# Antibody substitutions at an interface with ribosomal protein uS15

The target is small ribosomal subunit protein uS15 from Leptospira biflexa serovar Patoc.

Target sequence: MITKEQKQQIIATFGSKPNDTGSAEVQIALLDSRIKDLTEHFKANKKDFHSRRGLIAMVNQRKSLLEYLKRSNLESYKKLIEKLGLRK

Starting antibody Fv, numbered sequentially along each chain: VH: EVQLVESGAEVKKPGSSVKVSCKASGDTFNSIDVSWVRQAPGQGLEWMGGIASGEGITNYAQKFQGRVTITADESTSTAYMELSSLRSEDTAVYYCARLELYLTEYYWTIWAMDVWGQGTTVTVSS VL: QSALTQPASVSGSLGQSVTISCTGSSSIFWLNLFVSWYQQHPGKAPNLMIYDENRASGVSNRFSGSKSGNTASLTISGLQAEDEADYYCSSSDFDGIFVFGGGTKLTVL

Predicted complex (target, then binder):
Amino acid sequence: MITKEQKQQIIATFGSKPNDTGSAEVQIALLDSRIKDLTEHFKANKKDFHSRRGLIAMVNQRKSLLEYLKRSNLESYKKLIEKLGLRK
Amino acid sequence: EVQLVESGAEVKKPGSSVKVSCKASGDTFNSIDVSWVRQAPGQGLEWMGGIASGEGITNYAQKFQGRVTITADESTSTAYMELSSLRSEDTAVYYCARLELYLTEYYWTIWAMDVWGQGTTVTVSS
Amino acid sequence: QSALTQPASVSGSLGQSVTISCTGSSSIFWLNLFVSWYQQHPGKAPNLMIYDENRASGVSNRFSGSKSGNTASLTISGLQAEDEADYYCSSSDFDGIFVFGGGTKLTVL
């Protein structure tokens, strides 16, 4: 679970303006943080199938937003995937 | 440590149905996550569908949608695949395989089939 | 799911290395190319060798997986007679829907 402080840091880091909560970049970064947290939970709790379903859903959502960002702003997409380490 | 044992060979007439079972043993007191894959004589592997019983999710390959039904009985650690309206081209070895979800260091998920049954030969002949 | 293309056959000599390719035929968005490799000896069930770029449990380090662009590769070094088998790549989406490549027969000379 990400903290209020972590969420605000993500918005400040990835947003184009203060309190930019609506951009694809911010939504992807927030999802990425939640996916990382749930992945660590799932590694410790492999029989928690509700967490497994949630993880798969968020990974699909992050993928869909990344596909959208690639179509709409390729340069922002390239910077974002590098910054989040989603490739390699 | 985990083993999958499938039901015995079957000879069927066109138009009938076959139901193949896949019993898991070993570390098996959990939900059943199984894929079904067939292989016609001299041909490659063909994915038919799978079940993740803990999530209540069943998926089918488009080719088999409407003819295949995949179920699981957690109390007996057994998965089932039923294929209806059999034709001669359904003659194949039918494998069950355990689905495992792997977690990459880059926070992606990947499904793979890590344990396979011995295969069930189904022959469809008139 | 995208179709996966493999060569029908490859060959290599004992002790050499061989690489088997697996190429996606649809959109090249890299986030959809998660390929696994299976080995199948005649008359036997397939065995998982590689998931993405990682070896499955108990698989010799002579087997390695890699990917670049829309192509995944299985490399087998130090070829041994028992490596002679059919090799299949597969891809899955995140919901567990799979497709297999057509398979590659490896002959060890």

Nothing here is measured in a lab: both the structures and the effects of the substitutions are computed predictions.

## The heavy CDR3 loop and the target's C-terminal end

Round 1 makes heavy W108D. The tryptophan lies against target V59, R62, L66 and L86 and hydrogen-bonds to the L86 backbone. The modelled interaction gets weaker, so the starting design remains the running best. Aspartate forms a salt bridge with target R62, but that apparently cannot replace a large ring covering a mostly hydrophobic patch.

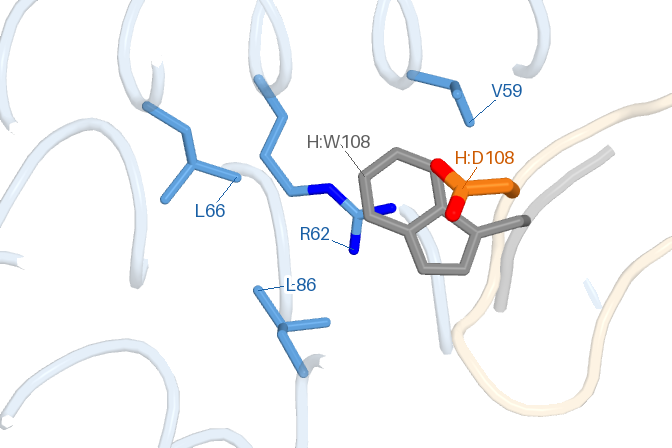
Heavy W108D with target V59, R62, L66 and L86, showing the old side chain in gray, the new one in orange and target residues in blue. These views use one predicted model apiece and draw its polar contacts as dashes; some don't hold up in repeat predictions, and the text doesn't count them.

Round 2 makes heavy Y106T, replacing a tyrosine that rests against the target's terminal K88 and hydrogen-bonds to its backbone. Predicted affinity rises, and this variant becomes the running best. Threonine contacts target L86, which suggests that a smaller residue fits more comfortably against the target's tail.

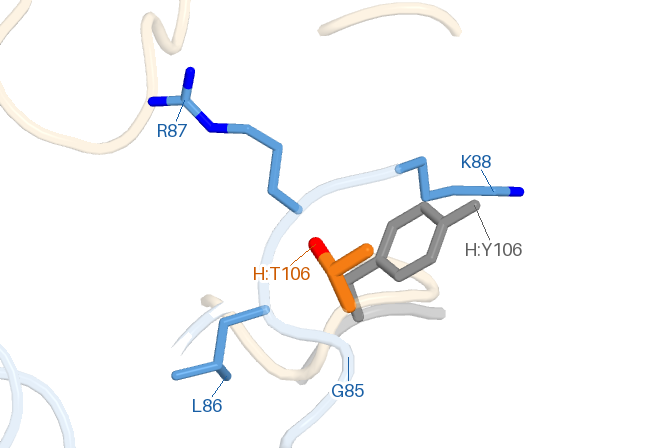
Heavy Y106T beside target G85, L86, R87 and K88.

## Polar contacts with target N60 and K46

In round 3, light D95T replaces a CDR3 aspartate that hydrogen-bonds to target N60. The substitution is expected to hurt and is dropped. Threonine only grazes N60, and heavy Y107 loses contact with target T39. The missing bond may contribute, or a branched side chain may sit poorly here.

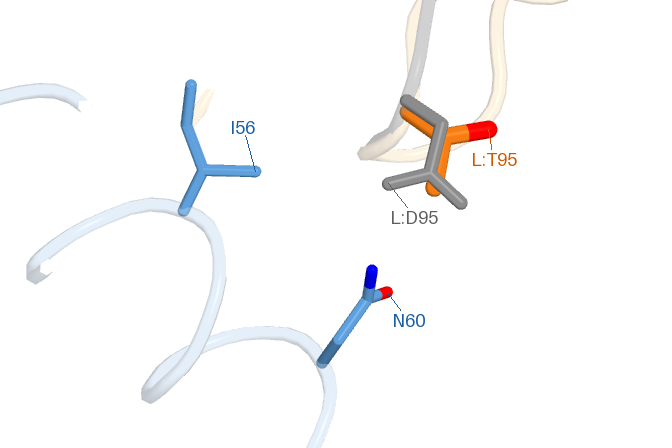
Light D95T near target I56 and N60.

Round 4 tries heavy E100W, at a CDR3 glutamate that forms a salt bridge with target K46. Predicted affinity stays about the same, and the running best keeps its glutamate. Tryptophan finds no stable contact with the target. The salt bridge seems dispensable, as exposed ion pairs often are, although contacts gained elsewhere could mask its loss.

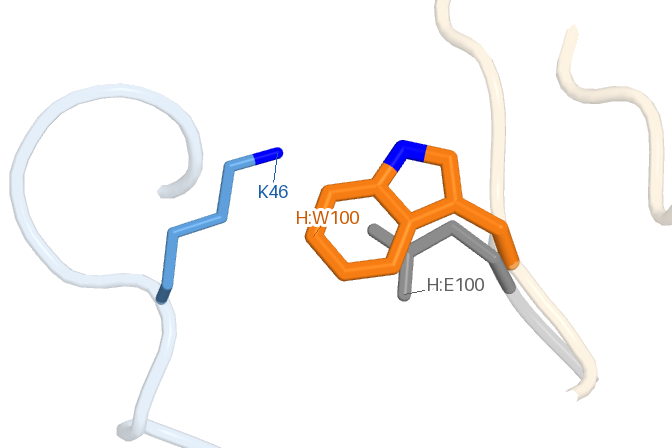
Heavy E100W with target K46.

## The helical face of the target

Round 5 returns to the middle of heavy CDR3 with T109V, where the threonine touches target L55. The modelled interaction gets slightly stronger, and the valine is carried forward. It keeps L55 and also reaches target V59, while light N32 gains a hydrogen bond to the target's L86 backbone. Exchanging a hydroxyl for a methyl preserves the shape and probably suits these aliphatic neighbours better.

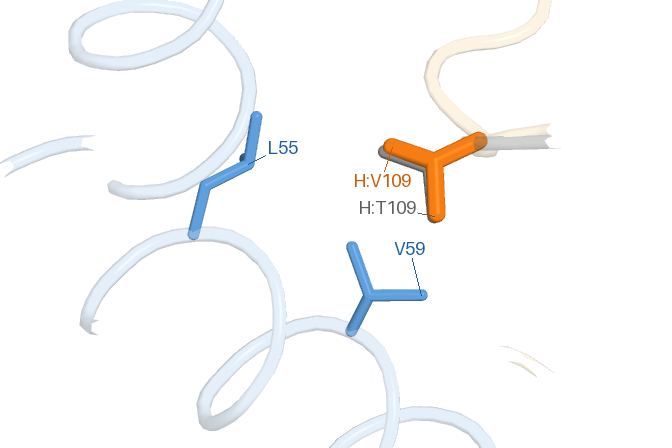
Heavy T109V against target L55 and V59.

Round 6 makes heavy Y107L. The tyrosine lies along target K36 and T39, and its backbone hydrogen-bonds to target R62. By the model, this variant is less likely to bind, so tyrosine stays. Leucine keeps the backbone bond and touches target I35 and K36, but neighbouring heavy W108 loses its hydrogen bond to target L86. The aromatic ring may help position the loop as a whole.

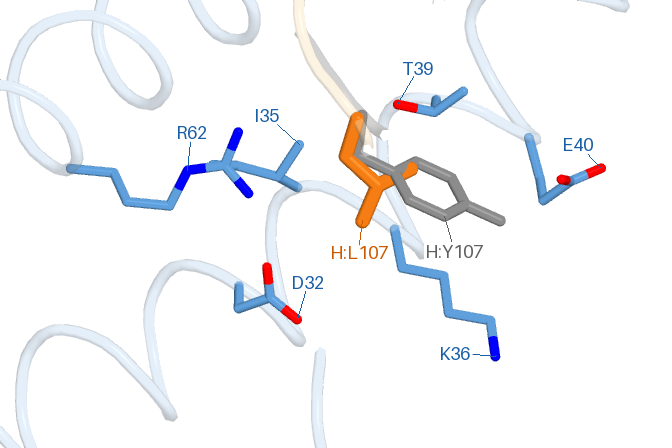
Heavy Y107L among target I35, K36, T39 and R62.

## Around target K63, L66 and L86

In round 7, light W30G removes a CDR1 side chain that, in the running best, leans on target K63 and L66. Predicted binding is essentially unchanged, and the substitution is not kept. Glycine makes only a glancing contact with target R87, while light F29 picks up K63. That compensation may be why so large a ring can go at little cost.

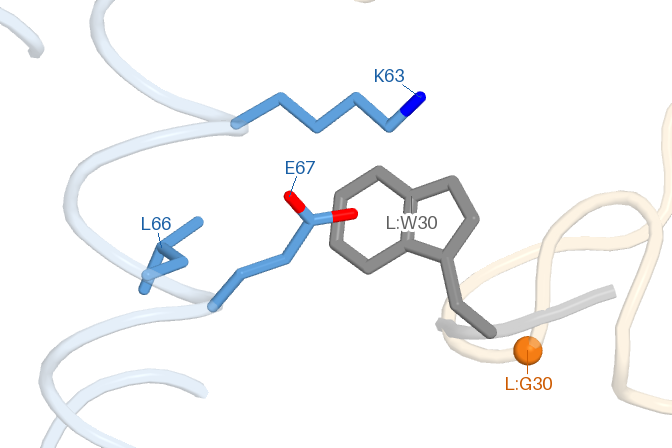
Light W30G with target K63, L66 and E67.

Round 8 tests heavy W108M. Here the tryptophan spans target V59, R62, K63, L66 and L86, still bonded to the L86 backbone. Predicted affinity falls, leaving the running best as it is. Methionine merely brushes R62 and L86, and the hydrogen bond is gone. Hydrophobicity alone seems insufficient, since a flexible chain offers neither the indole's broad face nor its NH donor.

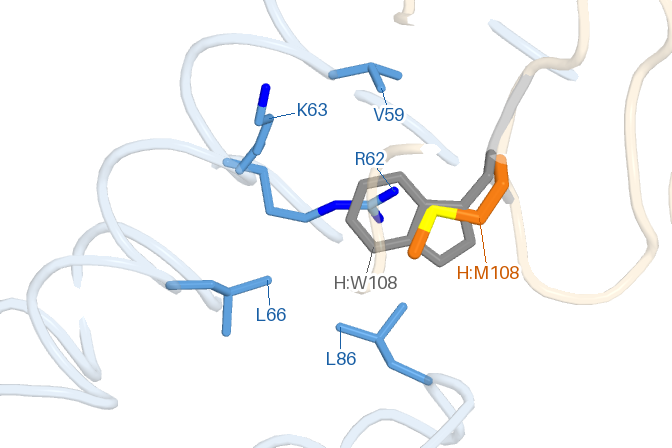
Heavy W108M amid target V59, R62, K63, L66 and L86.

Round 9 makes light N32D, at a CDR1 asparagine that hydrogen-bonds to the backbone of target L86 and K88. The substitution is predicted to strengthen binding and joins the running best. The aspartate itself hardly reaches target R87, but heavy T106 gains contact with target L86 and R87, and heavy Y107 gains L86 while leaving target T39. A negative charge plausibly suits the basic tail, which may also settle closer to the heavy loop once the asparagine releases it.

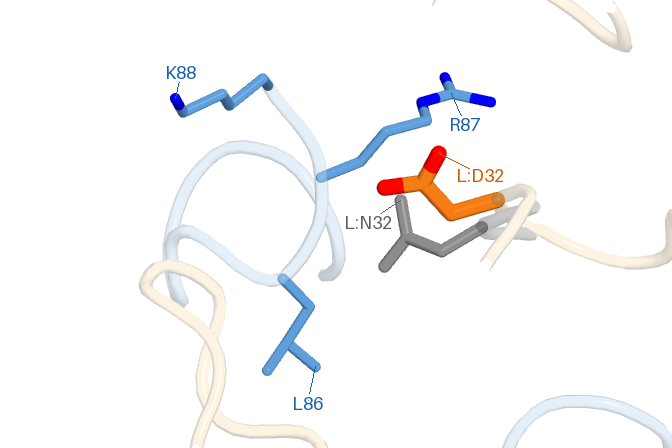
Light N32D beside target L86, R87 and K88.

## Along the target helix from R52 to K63

Round 10 takes heavy D33W into CDR1, where the aspartate forms a salt bridge with target R52. The modelled interaction weakens, and the aspartate is retained. Tryptophan does lie against R52, but heavy E55 switches its salt bridge from R52 to target R53, and heavy W111 loses R52 too. The bulky ring appears to disrupt a whole arrangement around that arginine.

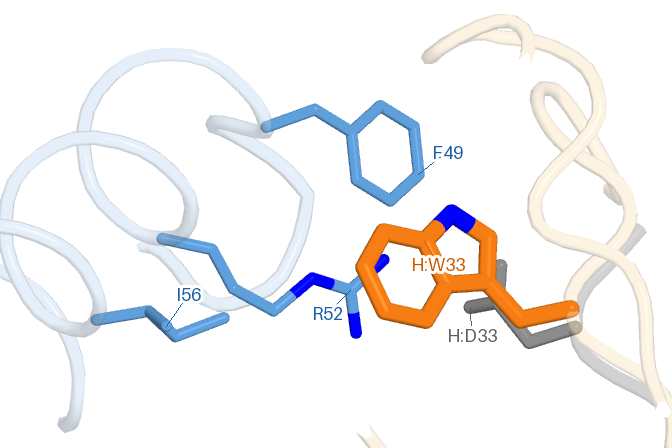
Heavy D33W with target F49, R52 and I56.

Round 11 makes light F94I, replacing a CDR3 phenylalanine that covers target V59, N60 and K63. Predicted affinity drops, so the variant is set aside. Isoleucine keeps V59 and N60 but trades K63 for target I56, and heavy W108 loses contacts with target R62 and L86. The flat ring probably both spans this stretch of helix and helps seat the tryptophan.

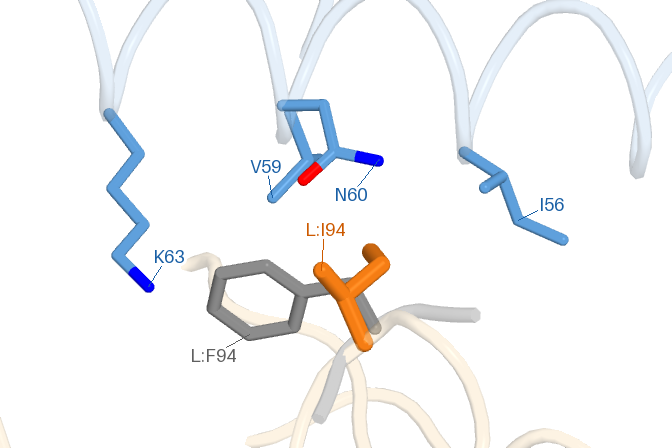
Light F94I against target I56, V59, N60 and K63.

## The target's tail and the adjoining helix

In round 12, heavy E105D shortens a CDR3 glutamate that forms a salt bridge with target K88. The model sees no appreciable difference, and glutamate stays. Aspartate preserves the salt bridge and also lies against the lysine, so side-chain length seems to matter little while the charge remains.

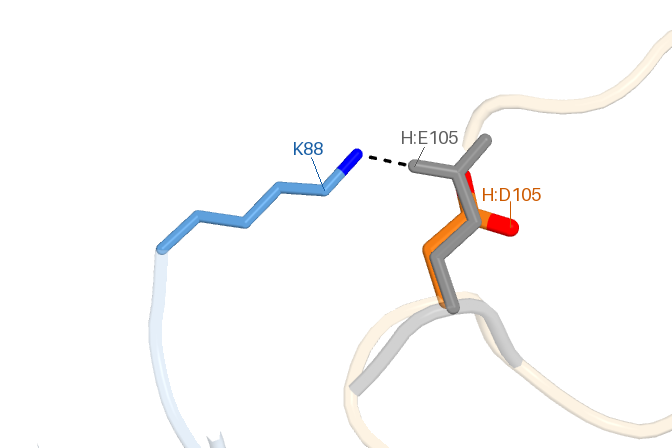
Heavy E105D with target K88.

Round 13 tries heavy T106Q, where the threonine now touches target L86, R87 and K88. Predicted affinity holds about level, and the running best keeps threonine. Glutamine maintains contact with L86 and K88. Both polar residues reach L86, which the original tyrosine did not, so shedding the ring may matter more than having threonine in particular.

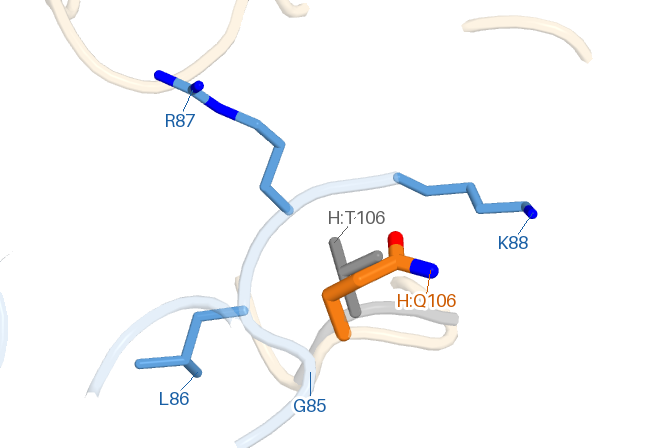
Heavy T106Q beside target G85, L86, R87 and K88.

Round 14 makes heavy W108Q, with the tryptophan again covering target V59, R62, K63, L66 and L86 and bonded to the L86 backbone. The modelled interaction gets far weaker, and tryptophan remains. Glutamine offers just a hydrogen bond to R62, while heavy L103 loses target F42 and K43. As with aspartate and methionine, the likely problem is a poorly covered hydrophobic patch, though the contacts do not explain why this loss is so large.

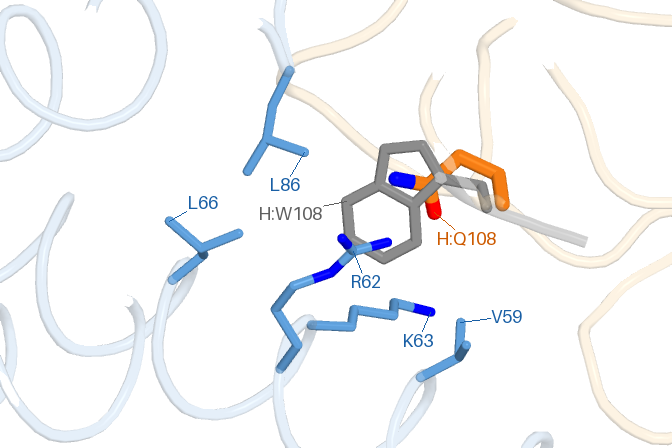
Heavy W108Q amid target V59, R62, K63, L66 and L86.

Round 15 puts heavy E105W in place of the glutamate paired with target K88. This is predicted to weaken binding and is not carried forward. Tryptophan makes no lasting target contact, and heavy Y107 slips off target L86. Since aspartate is tolerated here, the lost charge is a likely cause, although added bulk could contribute.

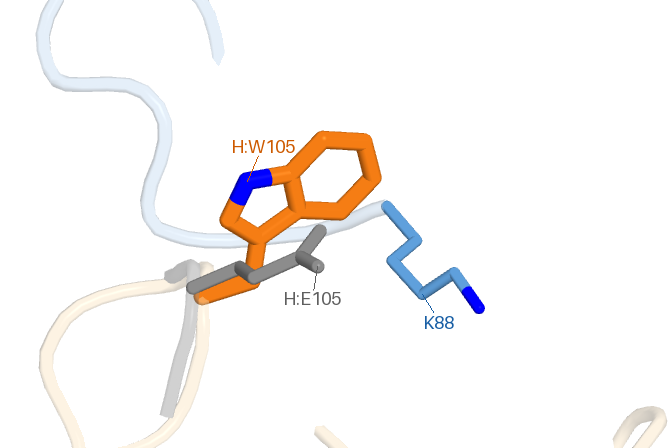
Heavy E105W near target K88.

Round 16 makes light D95Q, again replacing the aspartate that hydrogen-bonds to target N60. By the model, the variant is about as likely to bind, and the running best stands. Glutamine only skims N60, while light W30 gains target L66 and E67. Both threonine and glutamine give up the bond, so its loss alone does not explain round 3; side-chain shape or the substitutions adopted since may account for the difference.

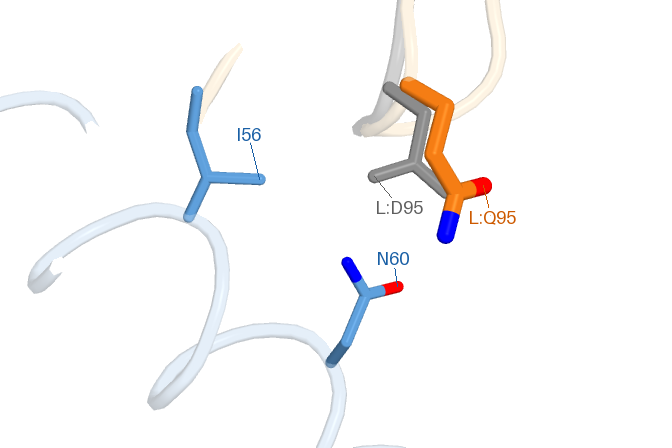
Light D95Q near target I56 and N60.

## The interface as a whole

The best design overall carries heavy Y106T/T109V and light N32D. Its predicted binding is far stronger than that of the start, and its interface is modelled with confidence.

Its sequence: VH: EVQLVESGAEVKKPGSSVKVSCKASGDTFNSIDVSWVRQAPGQGLEWMGGIASGEGITNYAQKFQGRVTITADESTSTAYMELSSLRSEDTAVYYCARLELYLTETYWVIWAMDVWGQGTTVTVSS VL: QSALTQPASVSGSLGQSVTISCTGSSSIFWLDLFVSWYQQHPGKAPNLMIYDENRASGVSNRFSGSKSGNTASLTISGLQAEDEADYYCSSSDFDGIFVFGGGTKLTVL

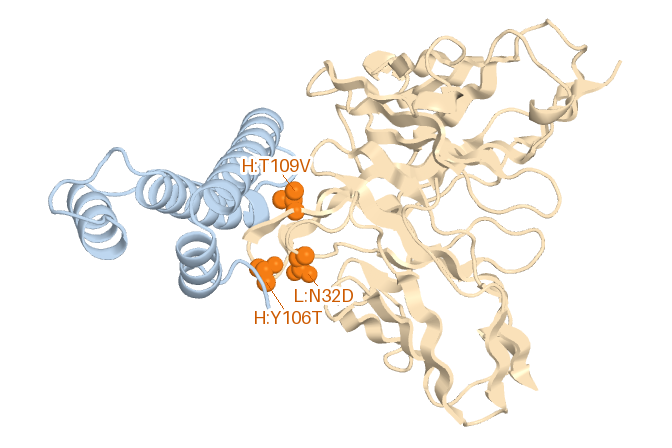
The final complex, with the target in pale blue, the antibody in pale orange and the side chains that differ from the start as orange spheres.

The predictions favor an aromatic core against the target's helices. Heavy 108 calls for tryptophan over target V59, R62, K63, L66 and L86, supported by phenylalanine at light 94 and tyrosine at heavy 107. Valine at heavy 109 is slightly preferred to threonine beside target L55 and V59. Heavy L101, L103 and W111 extend the contact surface but are untested.

Around that core, the predictions favor acidic residues facing basic ones: aspartate at heavy 33 for target R52, either acid at heavy 105 for target K88, and aspartate at light 32 near target R87. Heavy 106 does better with threonine or glutamine than with tyrosine against the tail. Heavy 100 and light 30 each tolerate a drastic change, and light 95 accepts glutamine, though threonine is expected to hurt. By the model, the main things to avoid are replacing the core aromatics with smaller side chains, even hydrophobic ones, and putting tryptophan where an acid pairs with target R52 or K88.